Designing a minibinder against a bacterial ACT domain protein

The target, a bacterial ACT domain-containing protein, poses a problem of mixed chemistry. Its site spans strands, a helix and loops, where nonpolar side chains lie among charged groups and exposed backbone. A binder has to cover the greasy parts without stranding polar groups away from water. All structures and binding effects here are computed estimates that experiments would have to confirm.

Target sequence: MATTIRKSAYFSMKTPNRAGQGARLLTGLAAHGVNLLAFTGFPNAGGAQVDFVPYDVTKFTRAARKLGLKISKKKSVFLAQGDDRPGAIAAIFGKLSRAGINVVAMDAVTAGRGRYGAMFWVKPRDVARASRVLRARS

Starting 77-residue minibinder: MKTYELRVSFPADGGWRIFQALLKAAAEEARRRGIRPSTEEEIRAAFRNGDAEFKSLEYDEKTNRLTAEFELIDRNA

This is the structural model for those sequences.
Amino acid sequence: MATTIRKSAYFSMKTPNRAGQGARLLTGLAAHGVNLLAFTGFPNAGGAQVDFVPYDVTKFTRAARKLGLKISKKKSVFLAQGDDRPGAIAAIFGKLSRAGINVVAMDAVTAGRGRYGAMFWVKPRDVARASRVLRARS
Amino acid sequence: MKTYELRVSFPADGGWRIFQALLKAAAEEARRRGIRPSTEEEIRAAFRNGDAEFKSLEYDEKTNRLTAEFELIDRNA
């Protein structure tokens, strides 16, 4: 199967770096019928930052408002999935490098059965160009 | 705090394994130079929080290797 690349919306939020915060957030969103494509967290400036990549942006932002979540403005992330073969994700980064687009960050996981999923970020000013270079879907 | 420039090369095998190879190589190099952050988890977090920034990622198709250049902030230096 060919690699597919999507440009998705994501939102960030600062949280206390305490046990149970992620579960509380995800439980609240689920109670409002919100599902996520991805949810990540990392330590930042004395607390933590979490990122939400929703399936449905409108439903997510509505739920976030009702839950009192102080989310960021809408931002973009790229999601790749495909067969976990030599050079698969490196080819993506090669295209970006030749276009002069720096990758800011990345995360990748196996999806089992020889498949992978990855998320990667570029600077905001590079999002439109990266989308064209990679032939990303919305 | 002090900013270091690191250059690492690693095999570009698979999709998700390439990310592990990057973090492993970066962590080994940071440890060798006495830089913190120096674990795979710390370096992953650094890229996400702005304490690390790629300067280049160059792919050599002939060898199937990536070479990464990045800045890494050691807040305790």
């Amino acid at each position: 199967m060919a690699t597919t690349i999507r440009k998705s919306a994501y939102f960030s939020m600062k949280t206390p770096n305490r046990a149970g915060q992620g579960a509380r957030l995800l439980t609240g969103l689920a109670a409002h019928g919100v599902n996520l494509l991805a949810f990540t967290g990392f330590p930042n400036a004395g607390g933590a930052q979490v990122d939400f990549v929703p399936y449905d942006v409108t439903k997510f932002t509505r739920a976030a408002r009702k839950l009192g979540l102080k989310i960021s403005k809408k931002k973009s992330v790229f999601l790749a999935q495909g067969d976990d073969r030599p050079g698969a994700i490196a080819a993506i980064f090669g295209k970006l490098s030749r276009a002069g687009i720096n990758v800011v960050a990345m995360d990748a996981v196996t999806a089992g059965r020889g498949r992978y999923g990855a998320m990667f970020w570029v600077k905001p000013r590079d999002v439109a160009r990266a989308s064209r270079v990679l032939r990303a879907r919305s | 705090m002090k900013t270091y420039e690191l250059r690492v090369s690693f095999p570009a095998d698979g999709g998700w394994r390439i990310f592990q190879a990057l973090l492993k190589a970066a962590a080994e190099e940071a440890r060798r130079r006495g830089i913190r952050p120096s674990t795979e988890e710390e370096i992953r977090a650094a890229f996400r929080n702005g304490d690390a920034e790629f300067k280049s990622l160059e792919y050599d198709e002939k060898t199937n290797r990536l070479t990464a250049e990045f800045e890494l902030i050691d807040r305790n230096a």

The starting binder has no reliably predicted placement on the target. It is the first working design, and each mutant is built on and compared with the working design of the moment.

With Ile18→Ala + Arg48→Ala + Asn64→Ser in place, the binder is predicted to underperform the working design. These substitutions shorten side chains in the first helix, second helix and third strand. Neither version docks convincingly, so contacts cannot explain the decline, and the mutant is dropped.

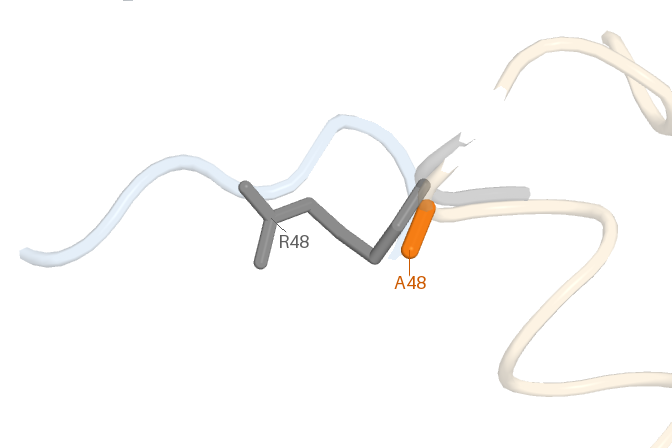
Arg48→Ala with the old binder laid onto the new pose, the old side chain gray and the new one orange; target residues, blue in close-ups, are too distant to draw here. These views use one predicted model apiece and draw its polar contacts as dashes; some don't hold up in repeat predictions, and the text doesn't count them.

When Phe47→Tyr is introduced, the modelled complex is weaker. The substitution adds a hydroxyl to a ring in the second helix, but there is still no dependable pose to interpret. Phe47 stays.

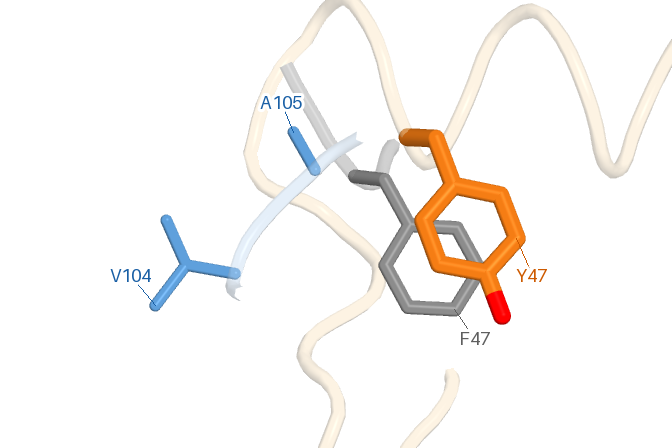
Phe47→Tyr with target Val104 and Ala105.

Scoring Phe19→Leu + Arg48→Glu + Asn49→Arg suggests poorer predicted binding. The first helix loses a ring and the second has its charges rearranged. Placement remains uncertain, no single substitution can be blamed, and the starting sequence is retained.

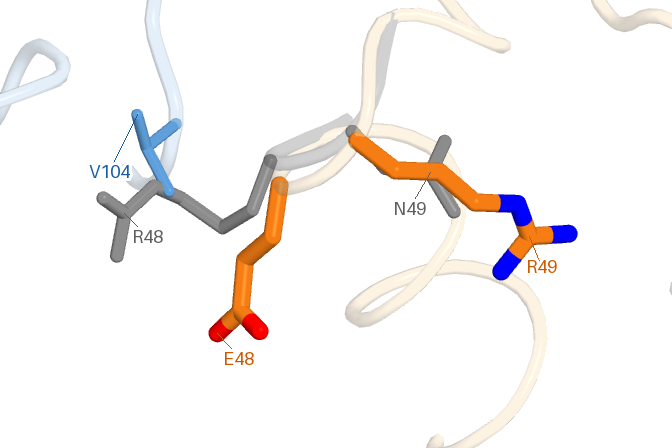
Arg48→Glu + Asn49→Arg with target Val104, the old binder laid onto the new pose.

With Gly15→Asp + Trp16→Arg + Leu22→Phe, the computed association improves greatly, and a defined pose emerges. In the binder's loop, Asp15 and Arg16 both hydrogen bond through their backbones to target Asp84. Asp15 also rests against target Asp84 and Ile89, and its side chain bonds to the backbone of Ile89. Phe22, in the first helix, only grazes target Met106. The contacts point to the loop as the anchor, plausibly helped by replacing a flexible glycine, but no substitution is tested alone. All three enter the working design.

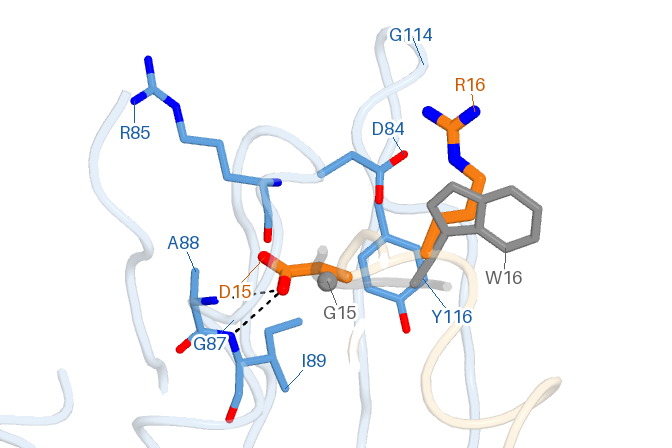
Gly15→Asp + Trp16→Arg with target residues including Asp84, Gly87, Ala88 and Ile89.

For Phe19→Leu, the predicted binding verdict is favorable. Phenylalanine at this first-helix position lies against target Met106 and Asp107, and leucine keeps both while adding Ala108. The smaller side chain probably fits this target strand more comfortably. Leu19, earlier part of a losing combination in an undocked binder, is carried forward.

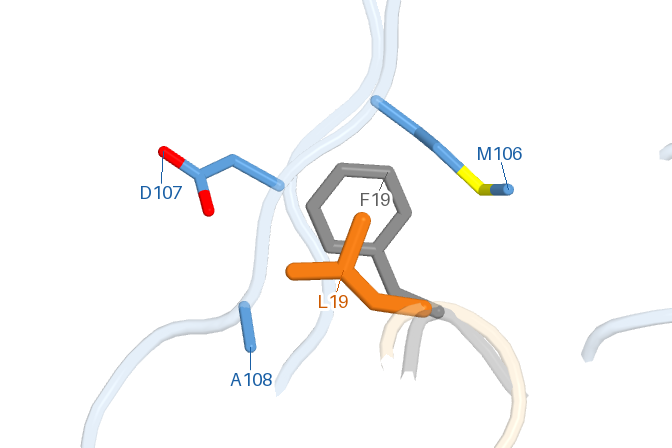
Phe19→Leu with target Met106, Asp107 and Ala108.

With Phe22→Tyr + Ser56→Thr in place, the binder is expected to fall short of the working design. Tyr22 keeps the ring's contact with target Met106 and adds a hydrogen bond to its backbone, while either residue at binder position 56 merely brushes target Asn102. Other hydrogen bonds appear, but the backbone bond from binder Ala12 to target Gly87 is lost, and binder Ile18 and Tyr59 leave target Ala90 and Ala91. The gains apparently fail to repay these losses, and neither substitution is kept.

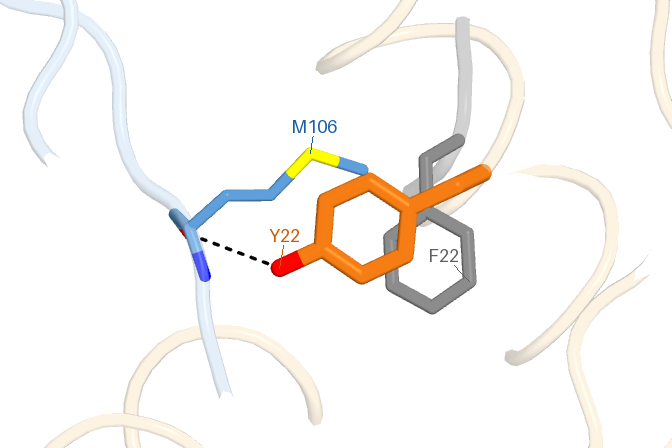
Phe22→Tyr with target Met106.

When Ala12→Glu + Arg16→Lys is introduced, the predicted complex is weaker. Glu12 touches target Pro86 and bonds to the backbone of Gly87 through its side chain, replacing alanine's backbone-to-backbone bond. Lys16 lies against target Tyr116 and lacks the backbone bond that Arg16 makes to Asp84. Preserving the charge at position 16 does not preserve the loop's arrangement here, though either substitution could be responsible. Both are discarded.

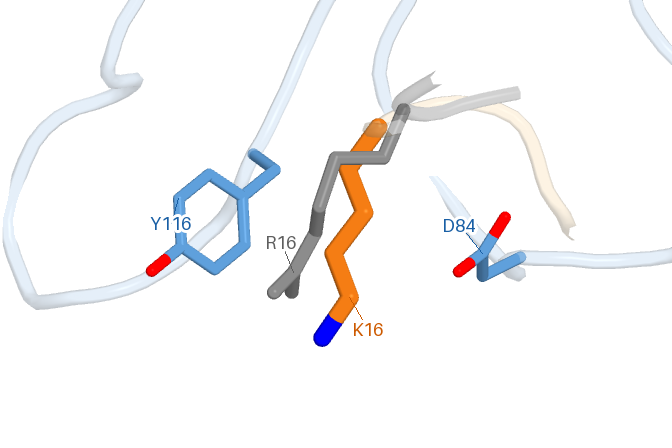
Arg16→Lys with target Asp84 and Tyr116.

Scoring Leu57→Tyr + Leu66→Ile suggests far poorer computed binding. These leucines, on the binder's second and third strands, cover a nonpolar target patch: Leu57 meets Phe93 and Val103, and Leu66 meets Ala90 and Phe93. The mutant no longer docks reliably. A bulky phenol, or branching closer to the backbone, may disrupt that fit. Both leucines stay.

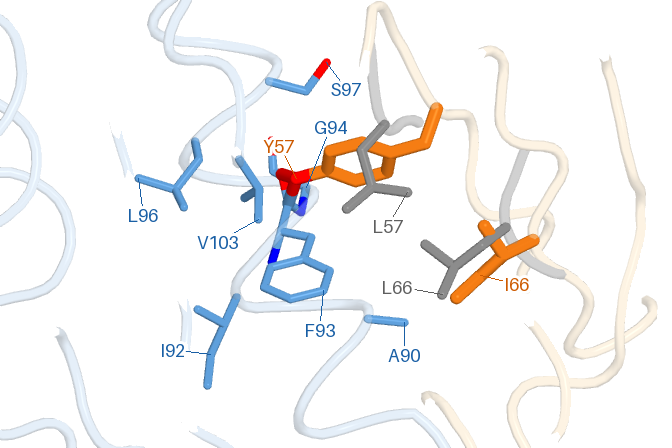
Leu57→Tyr + Leu66→Ile with target residues including Ala90, Phe93 and Val103.

With Leu57→Val, the modelled association deteriorates sharply. Valine still touches target Phe93 but no longer reaches Val103, and the binder also loses its Ala12, Ile18 and Tyr59 contacts with target Gly87, Ala90 and Ala91. Being nonpolar is apparently not enough here, and leucine's reach and shape seem to matter. Leu57 is retained.

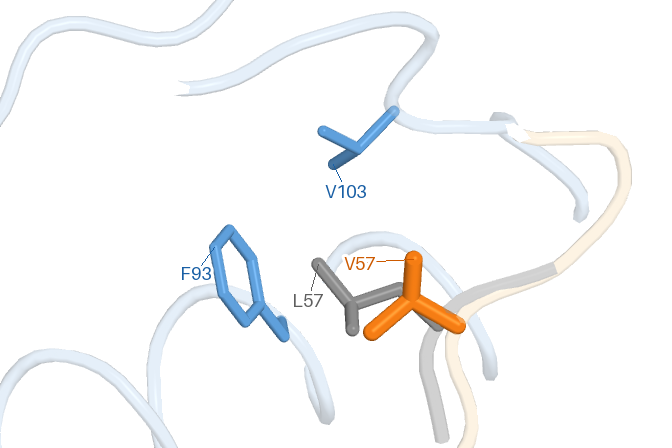
Leu57→Val with target Phe93 and Val103.

For Ala45→Leu + Phe54→Tyr + Leu57→Val, the predicted verdict is strongly unfavorable. In the working design, Ala45 sits against target Phe42, while Phe54 lies along target Val103 through Met106 and pairs its backbone with Val104. The mutant has no trustworthy pose. Added bulk or a buried hydroxyl could contribute, but Val57 is already very costly alone, so the other two cannot be judged. None is kept.

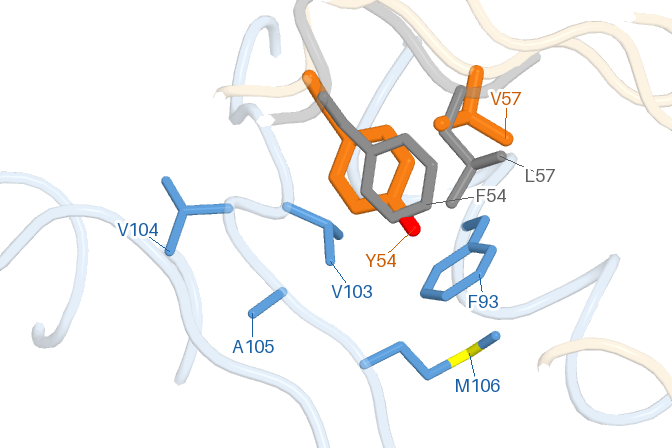
Phe54→Tyr + Leu57→Val with target Phe93 and Val103 through Met106.

With Asp15→Gly + Arg16→Leu + Arg48→Glu in place, the binder is predicted to fall far behind the working design. The defined pose disappears. Glycine removes the carboxylate that bonds to the backbone of target Ala88 and Ile89, and leucine replaces the neighboring arginine, whose backbone engages Asp84. Binder Arg48 lies against target Phe42 and Trp121 and forms salt bridges with Asp51 and Asp107, so glutamate there would probably be repelled. The effects cannot be separated, and the working design stands.

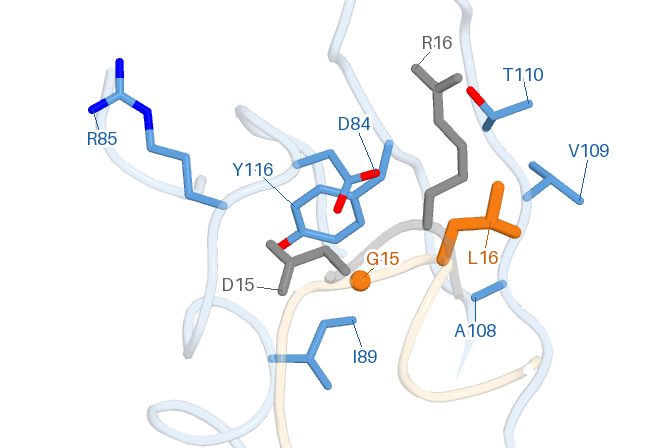
Asp15→Gly + Arg16→Leu with target residues including Asp84, Ile89 and Tyr116.

When Phe22→Tyr is introduced alone, the computed complex is weaker. Tyrosine again adds a bond to the backbone of target Met106, and again binder Ala12 loses its bond to target Gly87. Binder Ile18 also leaves target Ala90 and Met106. Accommodating the hydroxyl may shift the helix and adjoining loop, so that an extra hydrogen bond comes at a net cost. Phe22 stays.

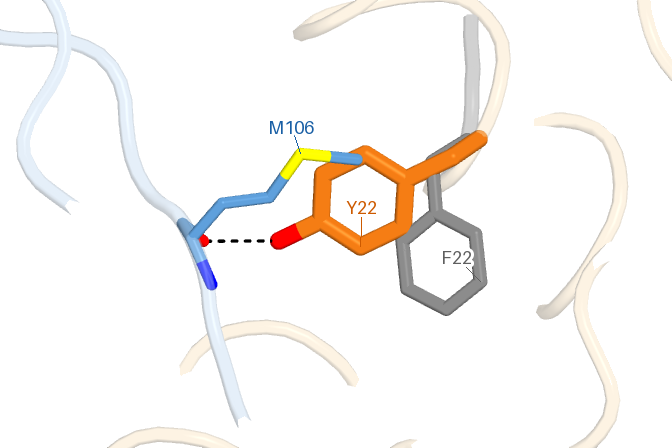
Phe22→Tyr beside target Met106.

Scoring Arg17→Glu + Leu19→Val suggests better predicted binding. Valine keeps leucine's contacts with target Met106, Asp107 and Ala108 using less bulk. Binder Arg17 has no persistent partner, and Glu17 sits near the like charge of target Asp84, ordinarily a liability. Elsewhere, binder Arg48 gains a hydrogen bond to target Tyr10, and binder Asp15 releases target Ala88. These contacts do not clearly explain the gain or assign it to either substitution. Both join the working design.

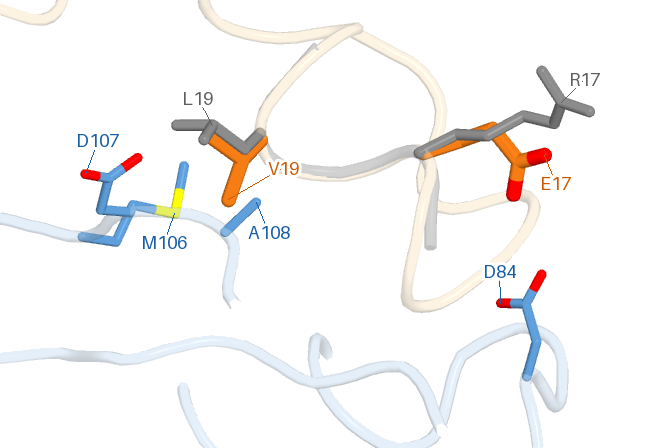
Arg17→Glu + Leu19→Val with target Asp84, Met106, Asp107 and Ala108.

With Val19→Phe + Leu23→Phe, the predicted association worsens greatly. Phe19 keeps valine's partners and adds target Ile89, Tyr116 and Ala118, while Phe23 reaches target Asp107 from a previously uninvolved position. However, binder Ala12 loses its bond to target Gly87, and binder Asp15 no longer nestles against target Asp84. The rings touch more of the target but may pry the loop out of position. Neither is kept.

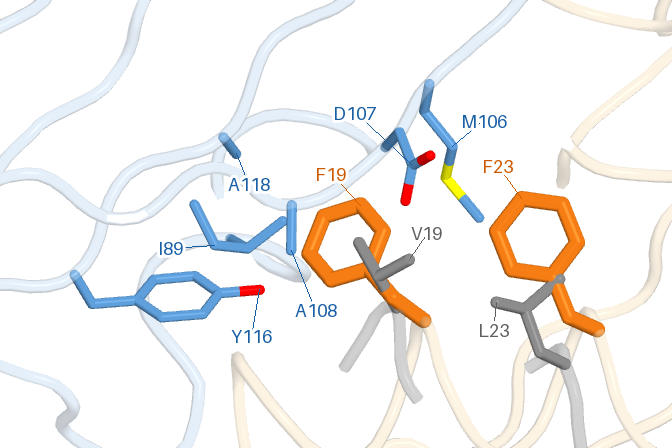
Val19→Phe + Leu23→Phe with target Ile89, Met106 through Ala108, Tyr116 and Ala118.

For Asp13→Leu, the computed binding verdict is favorable. Aspartate in this binder loop only skims target Pro86, and leucine makes similarly light contact with Arg85, Pro86 and Gly87. Binder Asp15 trades its bond to the backbone of target Ile89 for one to Gly82 and meets Gly117, while binder Arg44 gains a bond to target Thr40. The benefit may be indirect, from resettling the loop or reducing its negative charge. Leu13 is carried forward.

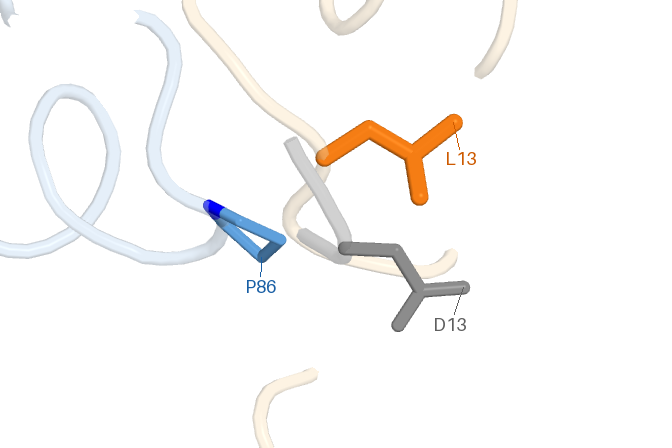
Asp13→Leu with target Pro86.

With Val19→Phe alone in place, the binder is predicted to underperform the working design by a wide margin. The ring touches the same target residues as valine, Met106 through Ala108, but binder Arg16 loses its backbone bond to target Asp84 and binder Asp15 leaves target Gly117. Bulk at position 19 again seems to disturb the loop, this time without a second ring. Val19 stays.

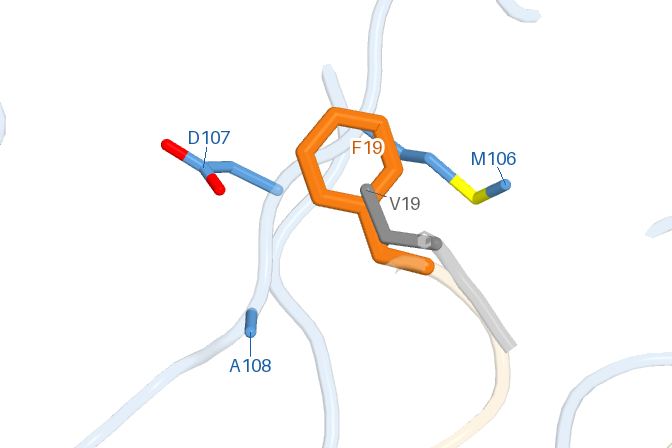
Val19→Phe with target Met106, Asp107 and Ala108.

The best design overall carries Asp13→Leu + Gly15→Asp + Trp16→Arg + Arg17→Glu + Phe19→Val + Leu22→Phe. It has a confidently modelled interface and is predicted to bind far better than the start.

Final sequence: MKTYELRVSFPALGDREIVQAFLKAAAEEARRRGIRPSTEEEIRAAFRNGDAEFKSLEYDEKTNRLTAEFELIDRNA

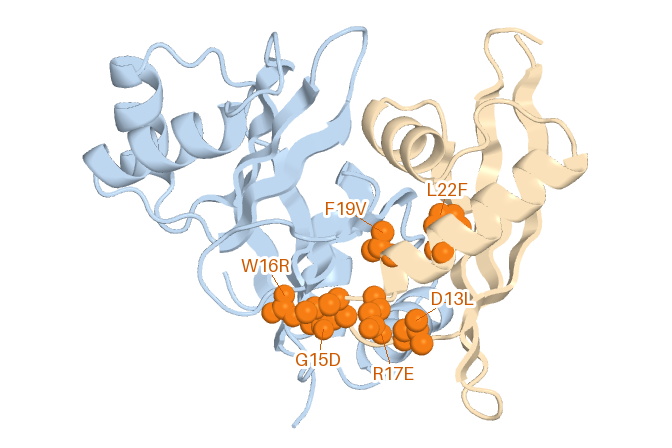
The whole final complex, with the target pale blue, the binder pale orange and side chains that differ from the start as orange spheres.

The predictions favor a binder whose loop holds the target through backbone hydrogen bonds, from Ala12 to target Gly87 and from Asp15 and Arg16 to target Asp84, with leucine preferred over aspartate at position 13. Against target Met106 through Ala108, they favor a modest aliphatic side chain at binder position 19 and phenylalanine over tyrosine at 22. Binder position 57 does best with leucine, which spans target Phe93 and Val103.

Other modelled anchors are not tested individually: binder Phe54 pairs with the target strand at Val104, Leu66 covers target Ala90, Arg44 and Arg48 meet the acidic patch of target Asp51 and Asp107, and Glu53 pairs with target Lys123. The predictions argue for keeping these, and against phenylalanine at 19, a hydroxyl at 22, a shortened side chain at 57 and, less directly, an acid at 48. Added contacts are disfavored when they come at the expense of the loop's backbone bonds.